Mutational analysis of a minibinder against a BrnT family toxin

The target was a BrnT family toxin from Sphingomonadales.

Target sequence: MEVLMTVFQPVSHSSDRVMAVLVAGLELEFGRGAAEALAQRFIAAEECDFTWDARDQERWLGAYEAPGDSDFELDRVAIIGFLDRQWFVAVCIVDGDGMAHGMIGRRTFSNEQGARKAFVTQR

Starting binder sequence: PRKLPVNFTKKQRKAIRDVLRKLFARAKATGNYDPADLVFDPEMRRKLEEDFPGEGENAIVFIRHVFNYRVLRAQQ

Predicted complex (target, then binder):
Amino acid sequence: MEVLMTVFQPVSHSSDRVMAVLVAGLELEFGRGAAEALAQRFIAAEECDFTWDARDQERWLGAYEAPGDSDFELDRVAIIGFLDRQWFVAVCIVDGDGMAHGMIGRRTFSNEQGARKAFVTQR
Amino acid sequence: PRKLPVNFTKKQRKAIRDVLRKLFARAKATGNYDPADLVFDPEMRRKLEEDFPGEGENAIVFIRHVFNYRVLRAQQ
């Protein structure tokens, strides 16, 4: 039986609806324009970190060669986890202290088997 | 309305991210994800005041809302 990697159809209004809850809460605290700016700018920058923290397993892929000068060593790390009711596989860019600096891809799956196949073959 | 800069420096963003990571590690360890139960220890407060001078409490309020966002998102 061939295992199909199923791209989860986002039923998820979760990022939109949950973002709206965040913006509404921040608006009460900080005012409308500030609330939208705070939510948009900060949460977009945090998506890598949130995905990294949700990892179940990791598989080191080797050094990451960033374009330009870099003062620190970075590694590519494949991860598999479960977030927002979906299985995911992603590749994170991680420094020597285990901190995620970026994410070069994220795929979601409706079932664990599809995610596991993708995880073990991710380069 | 509270004041907090909307254009965070990299240092400010990292400070918020570092606090969130610690709060989630504690929530995972205890099984308690209620944002009302978050404890901001003195070291967290000191670092937030350092990076948000005069606005450390406002940074805490912001972090509580972001924590709740992440909890709600993870539940979907």
């Amino acid at each position: 039986m061939e295992v199909l990697m199923t791209v989860f159809q986002p039923v998820s209004h979760s990022s939109d609806r949950v973002m709206a809850v965040l913006v509404a809460g921040l608006e009460l605290e900080f005012g409308r324009g500030a609330a939208e700016a705070l939510a948009q700018r900060f949460i977009a920058a945090e998506e890598c970190d949130f995905t990294w923290d949700a990892r179940d397993q990791e598989r080191w892929l080797g050094a990451y060669e960033a374009p330009g000068d870099s003062d620190f060593e970075l590694d590519r790390v494949a991860i598999i986890g479960f977030l927002d009711r979906q299985w995911f596989v992603a590749v994170c860019i991680v420094d020597g202290d285990g901190m995620a600096h970026g994410m070069i891809g994220r795929r979601t799956f409706s079932n664990e088997q599809g995610a596991r196949k993708a995880f073990v073959t991710q380069r | 309305p509270r004041k907090l800069p909307v254009n965070f420096t990299k240092k400010q963003r990292k400070a918020i991210r570092d606090v969130l990571r610690k709060l989630f590690a504690r929530a995972k360890a205890t099984g308690n994800y209620d944002p009302a139960d978050l404890v901001f220890d003195p070291e967290m407060r000191r670092k937030l005041e350092e990076d948000f001078p005069g606005e450390g409490e406002n940074a805490i309020v912001f972090i509580r809302h972001v924590f709740n966002y992440r909890v709600l998102r993870a539940q979907q």

All structures and outcomes described here were predicted by computation, and none was tested experimentally.

The first mutant carried F24V, and its predicted effect on binding was favorable. Position 24 lies in helix 1 of the binder, where neither phenylalanine nor valine made steady contact with the target. The gains appeared elsewhere: binder L4 packed against target L38, binder V66 met target E46, and binder R70 formed a salt bridge with target D53. The smaller side chain may have let the helices settle differently. This mutant replaced the starting design as the reference, the best design so far and the parent of subsequent mutants.

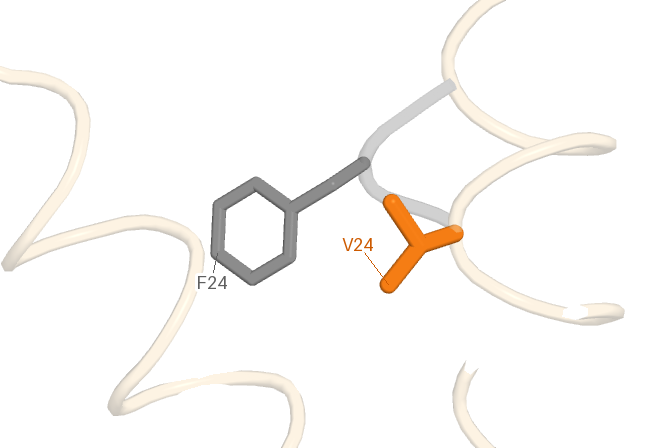
F24V, with no target residue near enough to draw; in the close-ups, old side chains are gray, new ones orange and target residues blue. These views use one predicted model apiece and draw its polar contacts as dashes; the description keeps to bonds found in a majority of the models.

K3R+N7P+L20F was judged likely to be detrimental to binding. In helix 1, F20 pressed against target F42 and E46, which leucine had only grazed, and in the N-terminal loop R3 brushed target F30. Proline, however, could not supply the hydrogen bond from binder N7 to target R41. The neighboring V6 also lost its backbone hydrogen bond to that arginine and its packing on target A34. Loosening of the loop may have outweighed the added bulk at position 20, and the mutations were discarded.

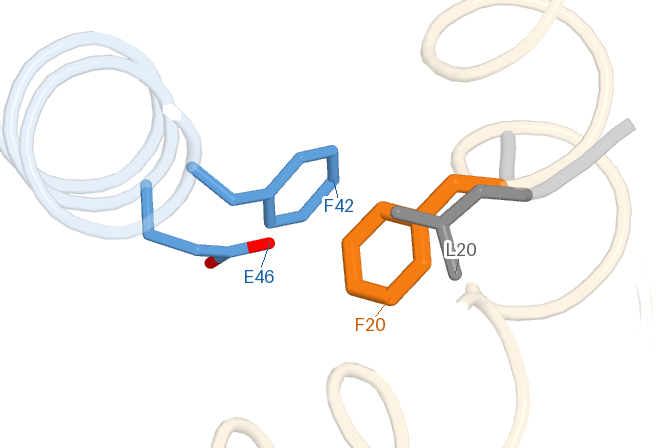
L20F beside target F42 and E46.

The K28G mutant was predicted to bind about as well as the reference. This helix 1 position had no steady target contact with either residue, and the loss of packing between binder L4 and target L38 had no evident cost. The reference kept its lysine.

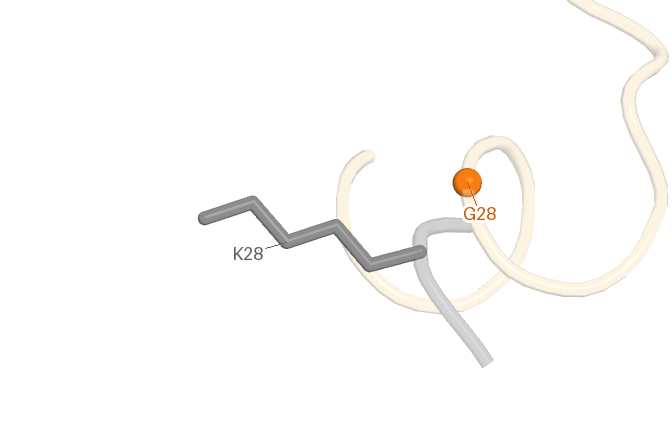
K28G, with no target residue close enough to be drawn.

In terms of predicted binding, Y69W+R73S+Q76V was a step backward. In helix 3, Y69 had lain against target V18, M19, L22, I43 and E46 while hydrogen bonding to E47. Tryptophan preserved much of the packing but lost M19 and the hydrogen bond. Serine at binder position 73 was too short and uncharged to replace arginine's salt bridges with target E47 and D84, and valine at the C terminus abandoned glutamine's hydrogen bonds to target S14. The combined loss of polar contacts was a plausible cause, and none of the mutations was kept.

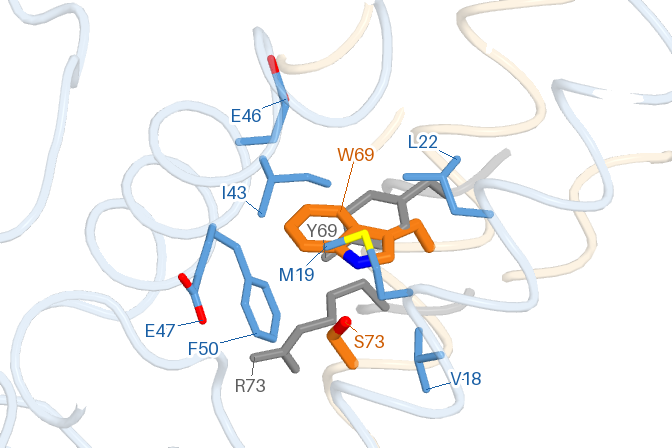
Y69W and R73S with target V18, M19, L22, I43, E46, E47 and F50.

Y69G+Q76M had a strongly unfavorable predicted effect. Glycine removed the ring that had covered the target's hydrophobic patch, leaving only a faint contact with target V18, and it also tends to destabilize helices. Methionine, like valine before it, lost the bonds from binder position 76 to target S14. Since this mutant fared worse than the one containing W69, a large side chain at position 69 probably mattered, although the accompanying mutations differed. It was set aside.

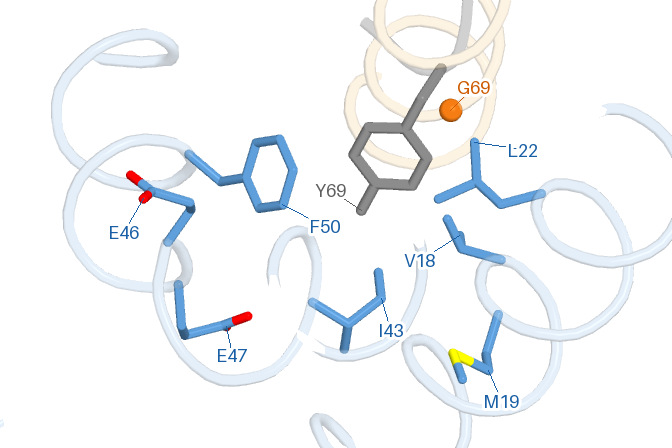
Y69G with target V18, M19, L22, I43, E46, E47 and F50.

L4S+F62Y+R73K was expected to impair binding. Binder F62, in helix 3, had nestled among target L26, F30, L38 and F42, whereas tyrosine held only the two leucines, perhaps because its hydroxyl suited this nonpolar site poorly. Serine at loop position 4 lost target L38. K73 packed against target V18 and F50 but, despite its positive charge, formed neither of arginine's salt bridges. Any of these losses could have contributed, and the reference stood.

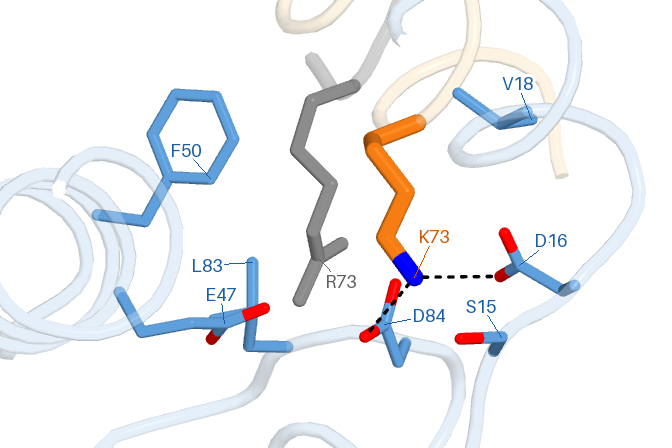
R73K with target S15, D16, V18, E47, F50, L83 and D84.

The R21N+F62E+R73Y mutant fell far short of the reference in predicted binding. Glutamate at binder position 62 put a charge into the hydrophobic site and retained only target F42. In helix 1, N21 lost arginine's salt bridge to target D49 and its packing on M99. Binder Y73 still touched target F50 and hydrogen bonded to D84, but could form no salt bridges. Burying a carboxylate was probably costly, though it was not tested alone. These mutations were also dropped.

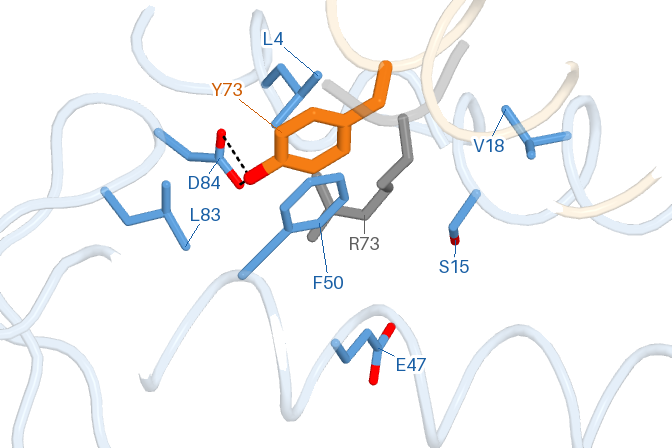
R73Y with target L4, S15, V18, E47, F50, L83 and D84.

For predicted binding, D51H+N58S+R70L was an improvement, and the binder shifted on the target. R70, in helix 3, had formed salt bridges with target E46, D49 and D53; leucine instead packed against target V7 and F8, nonpolar residues near the target's N terminus. Binder S58 settled against target F30, which asparagine had only brushed, while position 51 in helix 2 remained out of contact. In the new pose, binder K10 paired with target D49 and binder R17 lost that partner. Trading charged contacts for hydrophobic ones may have helped, but the credit could not be divided. The triple mutant became the reference.

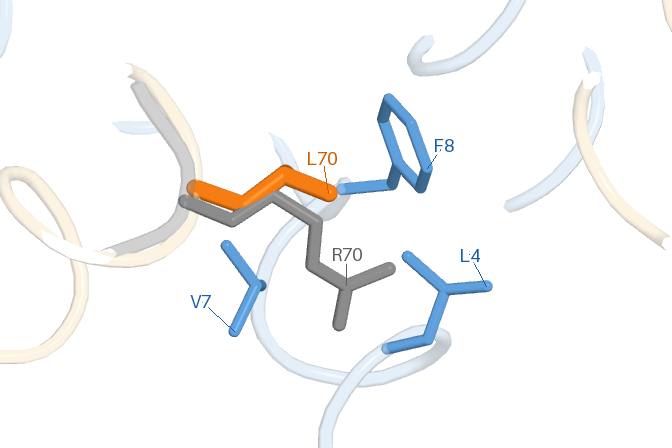
R70L with target L4, V7 and F8, the old binder being superimposed on the new pose.

N7H had no appreciable predicted effect on binding. Histidine preserved the hydrogen bond from the binder's loop to target R41 and added some packing against it. Either polar side chain appeared adequate, and asparagine was retained.

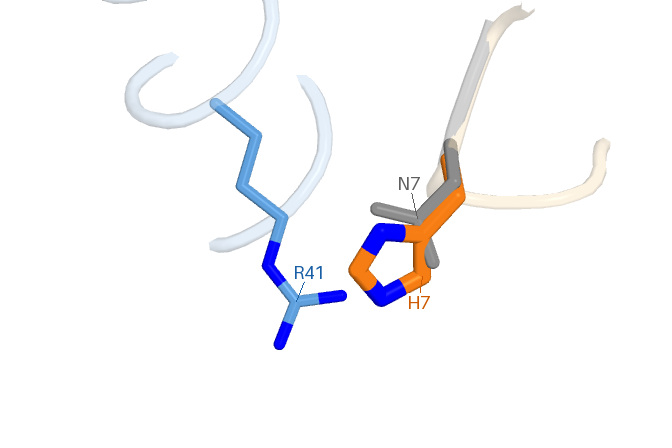
N7H beside target R41.

V6E was likewise expected to be neutral for binding. In the binder's loop, valine had packed against target A34, A37 and L38. Glutamate kept only A37 but formed a salt bridge with target R41, while binder N7 lost its hydrogen bond to that residue. The gain and losses seemed to cancel, and valine stayed.

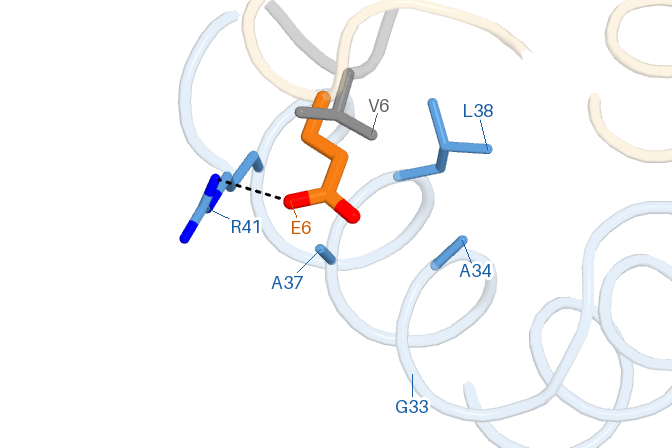
V6E with target G33, A34, A37, L38 and R41.

The K3P+A59M mutant was predicted to underperform the reference. Binder K3 had only grazed target F30, and position 59 in helix 3 made no steady contact before or after. The adjacent binder R2, however, lost its backbone hydrogen bond and salt bridge to target E29, along with its packing on F30. Proline restricts the backbone and may have pulled this segment out of register, although a contribution from M59 could not be excluded. Neither mutation was kept.

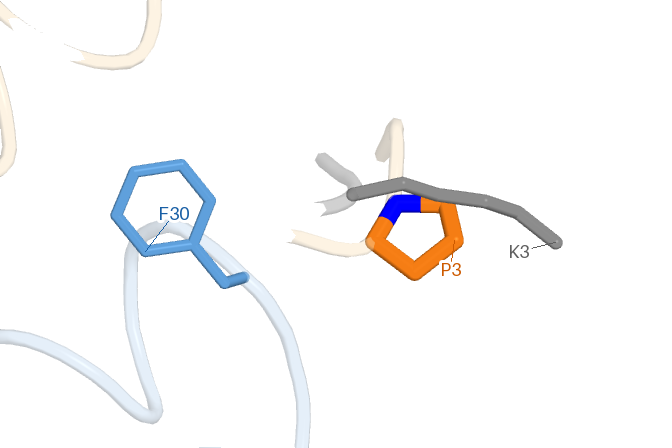
K3P beside target F30.

In modelled binding, L4M+L72A was a setback. Methionine in the binder's loop kept target F30 and also reached L38. Near the end of helix 3, however, alanine gave up leucine's packing on target V18 and V21, keeping only a slight touch on V18. Uncovering these valines seemed the likelier cause, and the reference was unchanged.

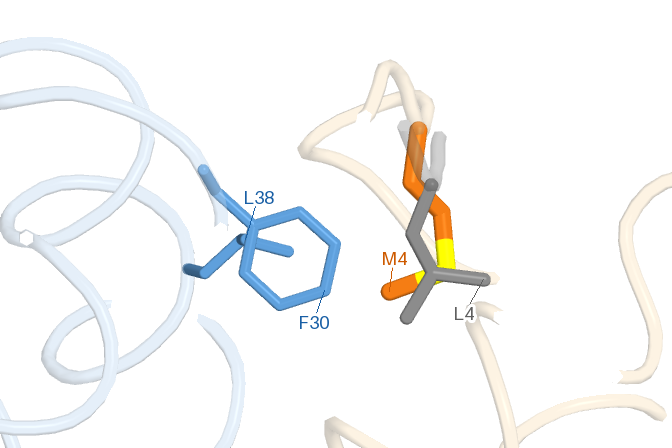
L4M with target F30 and L38.

The predicted effect of R13F+S58G+L72I was severely unfavorable. In helix 1, phenylalanine still packed on target F42 and A45 but forfeited arginine's salt bridges with E46 and D49. In helix 3, G58 made little contact with target F30, and the β-branched I72 lost target V18 and scarcely reached V21. Binder F8 and I16 also came away from target F42. With the interface eroded in several places, no single mutation could be blamed, and all were rejected.

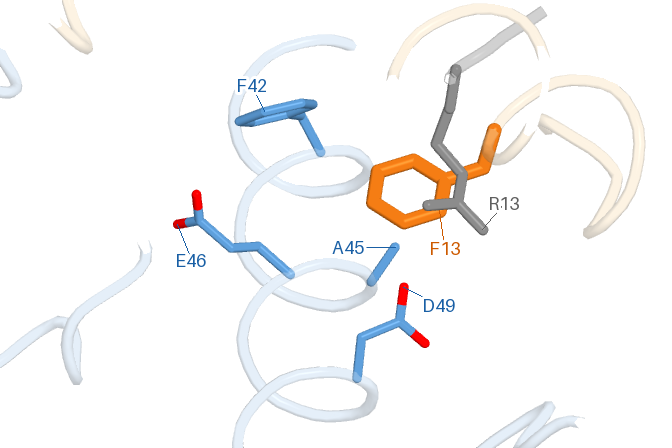
R13F with target F42, A45, E46 and D49.

K28G, now made in the reference containing L70, was again likely to be neutral for binding. Neither lysine nor glycine steadily engaged the target, so this binder position appeared to contribute little in either pose. The mutation was not adopted.

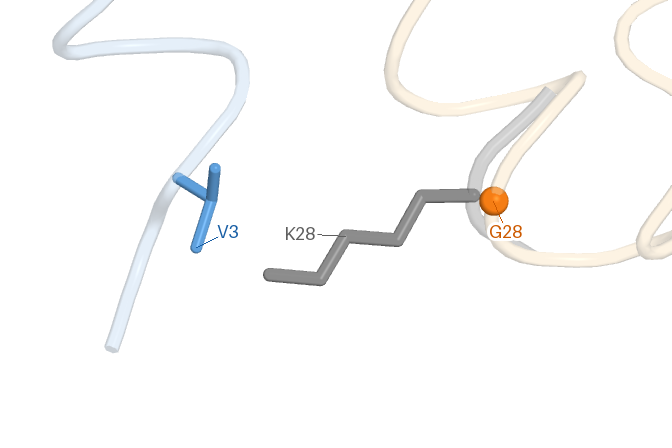
K28G with nearby target V3.

The F62L mutant was predicted to bind far more poorly than the reference. Leucine retained target L26 but lost F30, L38 and F42, and binder F8 and R13 lost their packing on target F42 as well. Because this mutation stood alone, it showed that hydrophobicity was not sufficient at position 62. Together with the tyrosine and glutamate mutants, it suggested that the site needed a broad, wholly nonpolar ring. Phenylalanine remained.

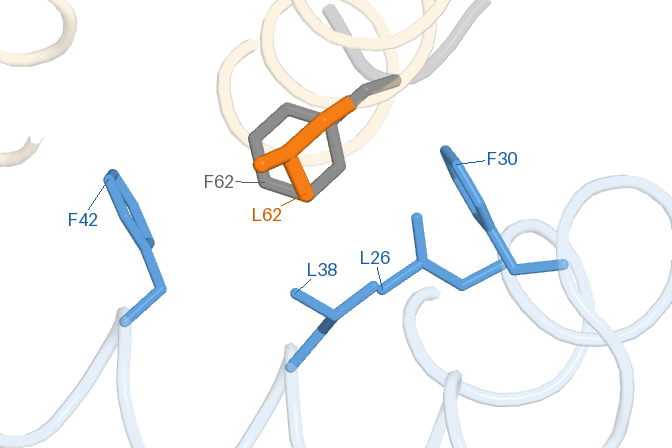
F62L among target L26, F30, L38 and F42.

In terms of predicted binding, R17Y+E55Q was an advance. R17, in helix 1, had contacted only target E46, with which it formed a salt bridge. Tyrosine packed against target F8, F42, E46, D49 and F50 and hydrogen bonded to D49, its ring and hydroxyl suiting a surface both aromatic and acidic. Binder R73 now paired with target E46, while binder R13 let go of it. Loop position 55 made no steady contact with either residue, so Y17 was the more plausible source of the gain, although it was not isolated. Both mutations entered the reference.

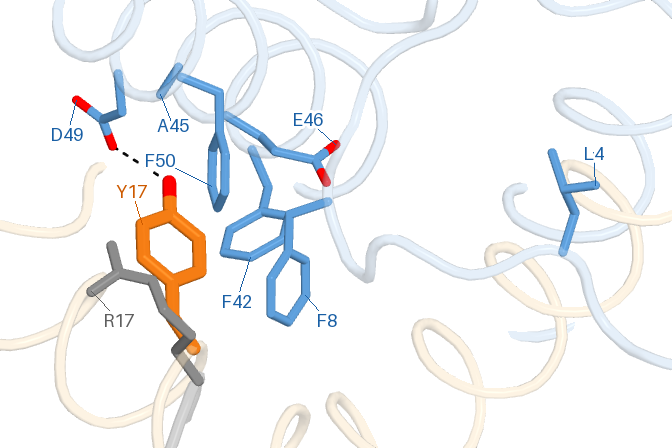
R17Y with target L4, F8, F42, A45, E46, D49 and F50.

N7H+Y33F+A59N had a markedly unfavorable predicted effect. Binder H7 again bonded to target R41, F33 lost tyrosine's marginal loop contact with target M1, and N59 did not engage the target. These small changes did not explain the size of the decline. Farther away, binder Y17 lost its hydrogen bond to target D49 and its packing on F50, and binder L20 left target F8. As N7H had been neutral in an earlier reference, Y33F or A59N may have disturbed the binder's own fold. The mutant was discarded.

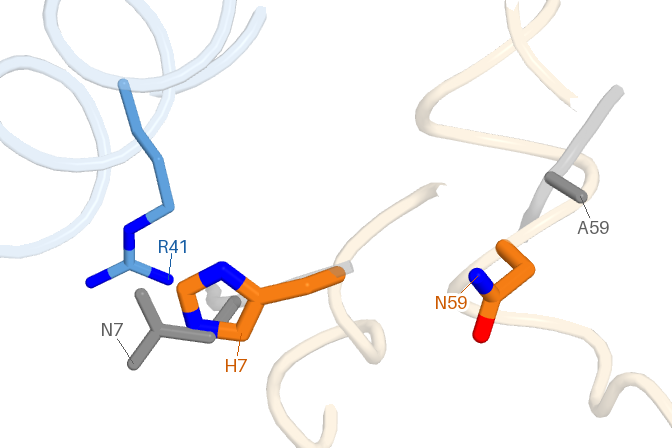
N7H and A59N, with target R41.

R2V+K10Y+V24F was judged likely to weaken binding. Valine at binder position 2 kept target F30 but lost both the salt bridge and the backbone hydrogen bond to E29. In helix 1, Y10 packed against target D49 and M99 without replacing lysine's salt bridge to D49. Restoring binder F24 added contact with target L4 to that with V7, yet it reversed a mutation that had earlier been favorable. The lost charge pairs offered a reasonable explanation, though the reversion may also have contributed. The reference was retained.

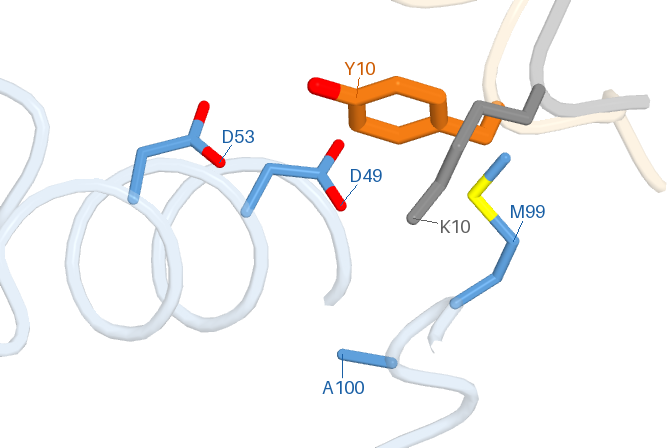
K10Y with target D49, D53, M99 and A100.

The best design overall was therefore R17Y+F24V+D51H+E55Q+N58S+R70L. It was predicted to bind far better than the starting design, and its interface was modelled with confidence.

Final binder sequence: PRKLPVNFTKKQRKAIYDVLRKLVARAKATGNYDPADLVFDPEMRRKLEEHFPGQGESAIVFIRHVFNYLVLRAQQ

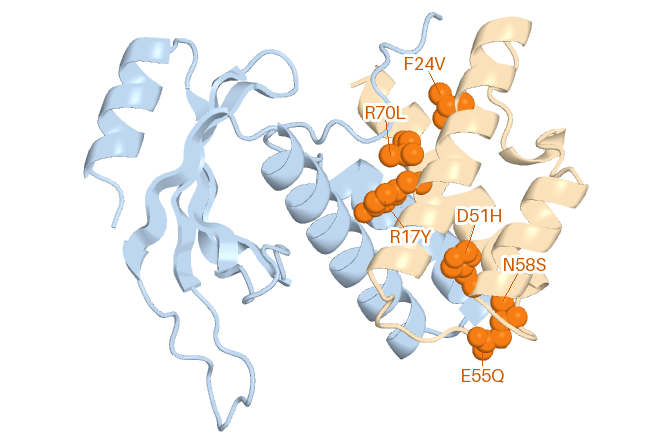
The final complex, with the target in pale blue, the binder in pale orange and the side chains that differ from the start as orange spheres.

For this target, the predictions favored a hydrophobic center bordered by polar contacts. The clearest requirement was phenylalanine at binder position 62, filling the site formed by target L26, F30, L38 and F42. Mostly from combined mutations, they also favored tyrosine at 69 and leucine at 72 over the patch around target V18, tyrosine at 17 between the target's aromatic residues and D49, and leucine at 70 against target V7 and F8. Valine was preferred to phenylalanine at binder position 24.

Around this center, the favored designs paired binder R2 with target E29, binder K10 and R13 with target D49, and binder R73 with target E46, while binder Q76 hydrogen bonded to target S14 or S15, depending on the design. Not every salt bridge was needed, since the arginines at 17 and 70 were replaced in improved mutants. The binder tolerated glutamate at 6, histidine at 7 and glycine at 28 without predicted gain. The predictions argued against a smaller or more polar residue at 62 and, less directly, against proline at 3 or 7, truncation at 69 or 72, and removal of the positive charges at 2, 10, 13 and 73.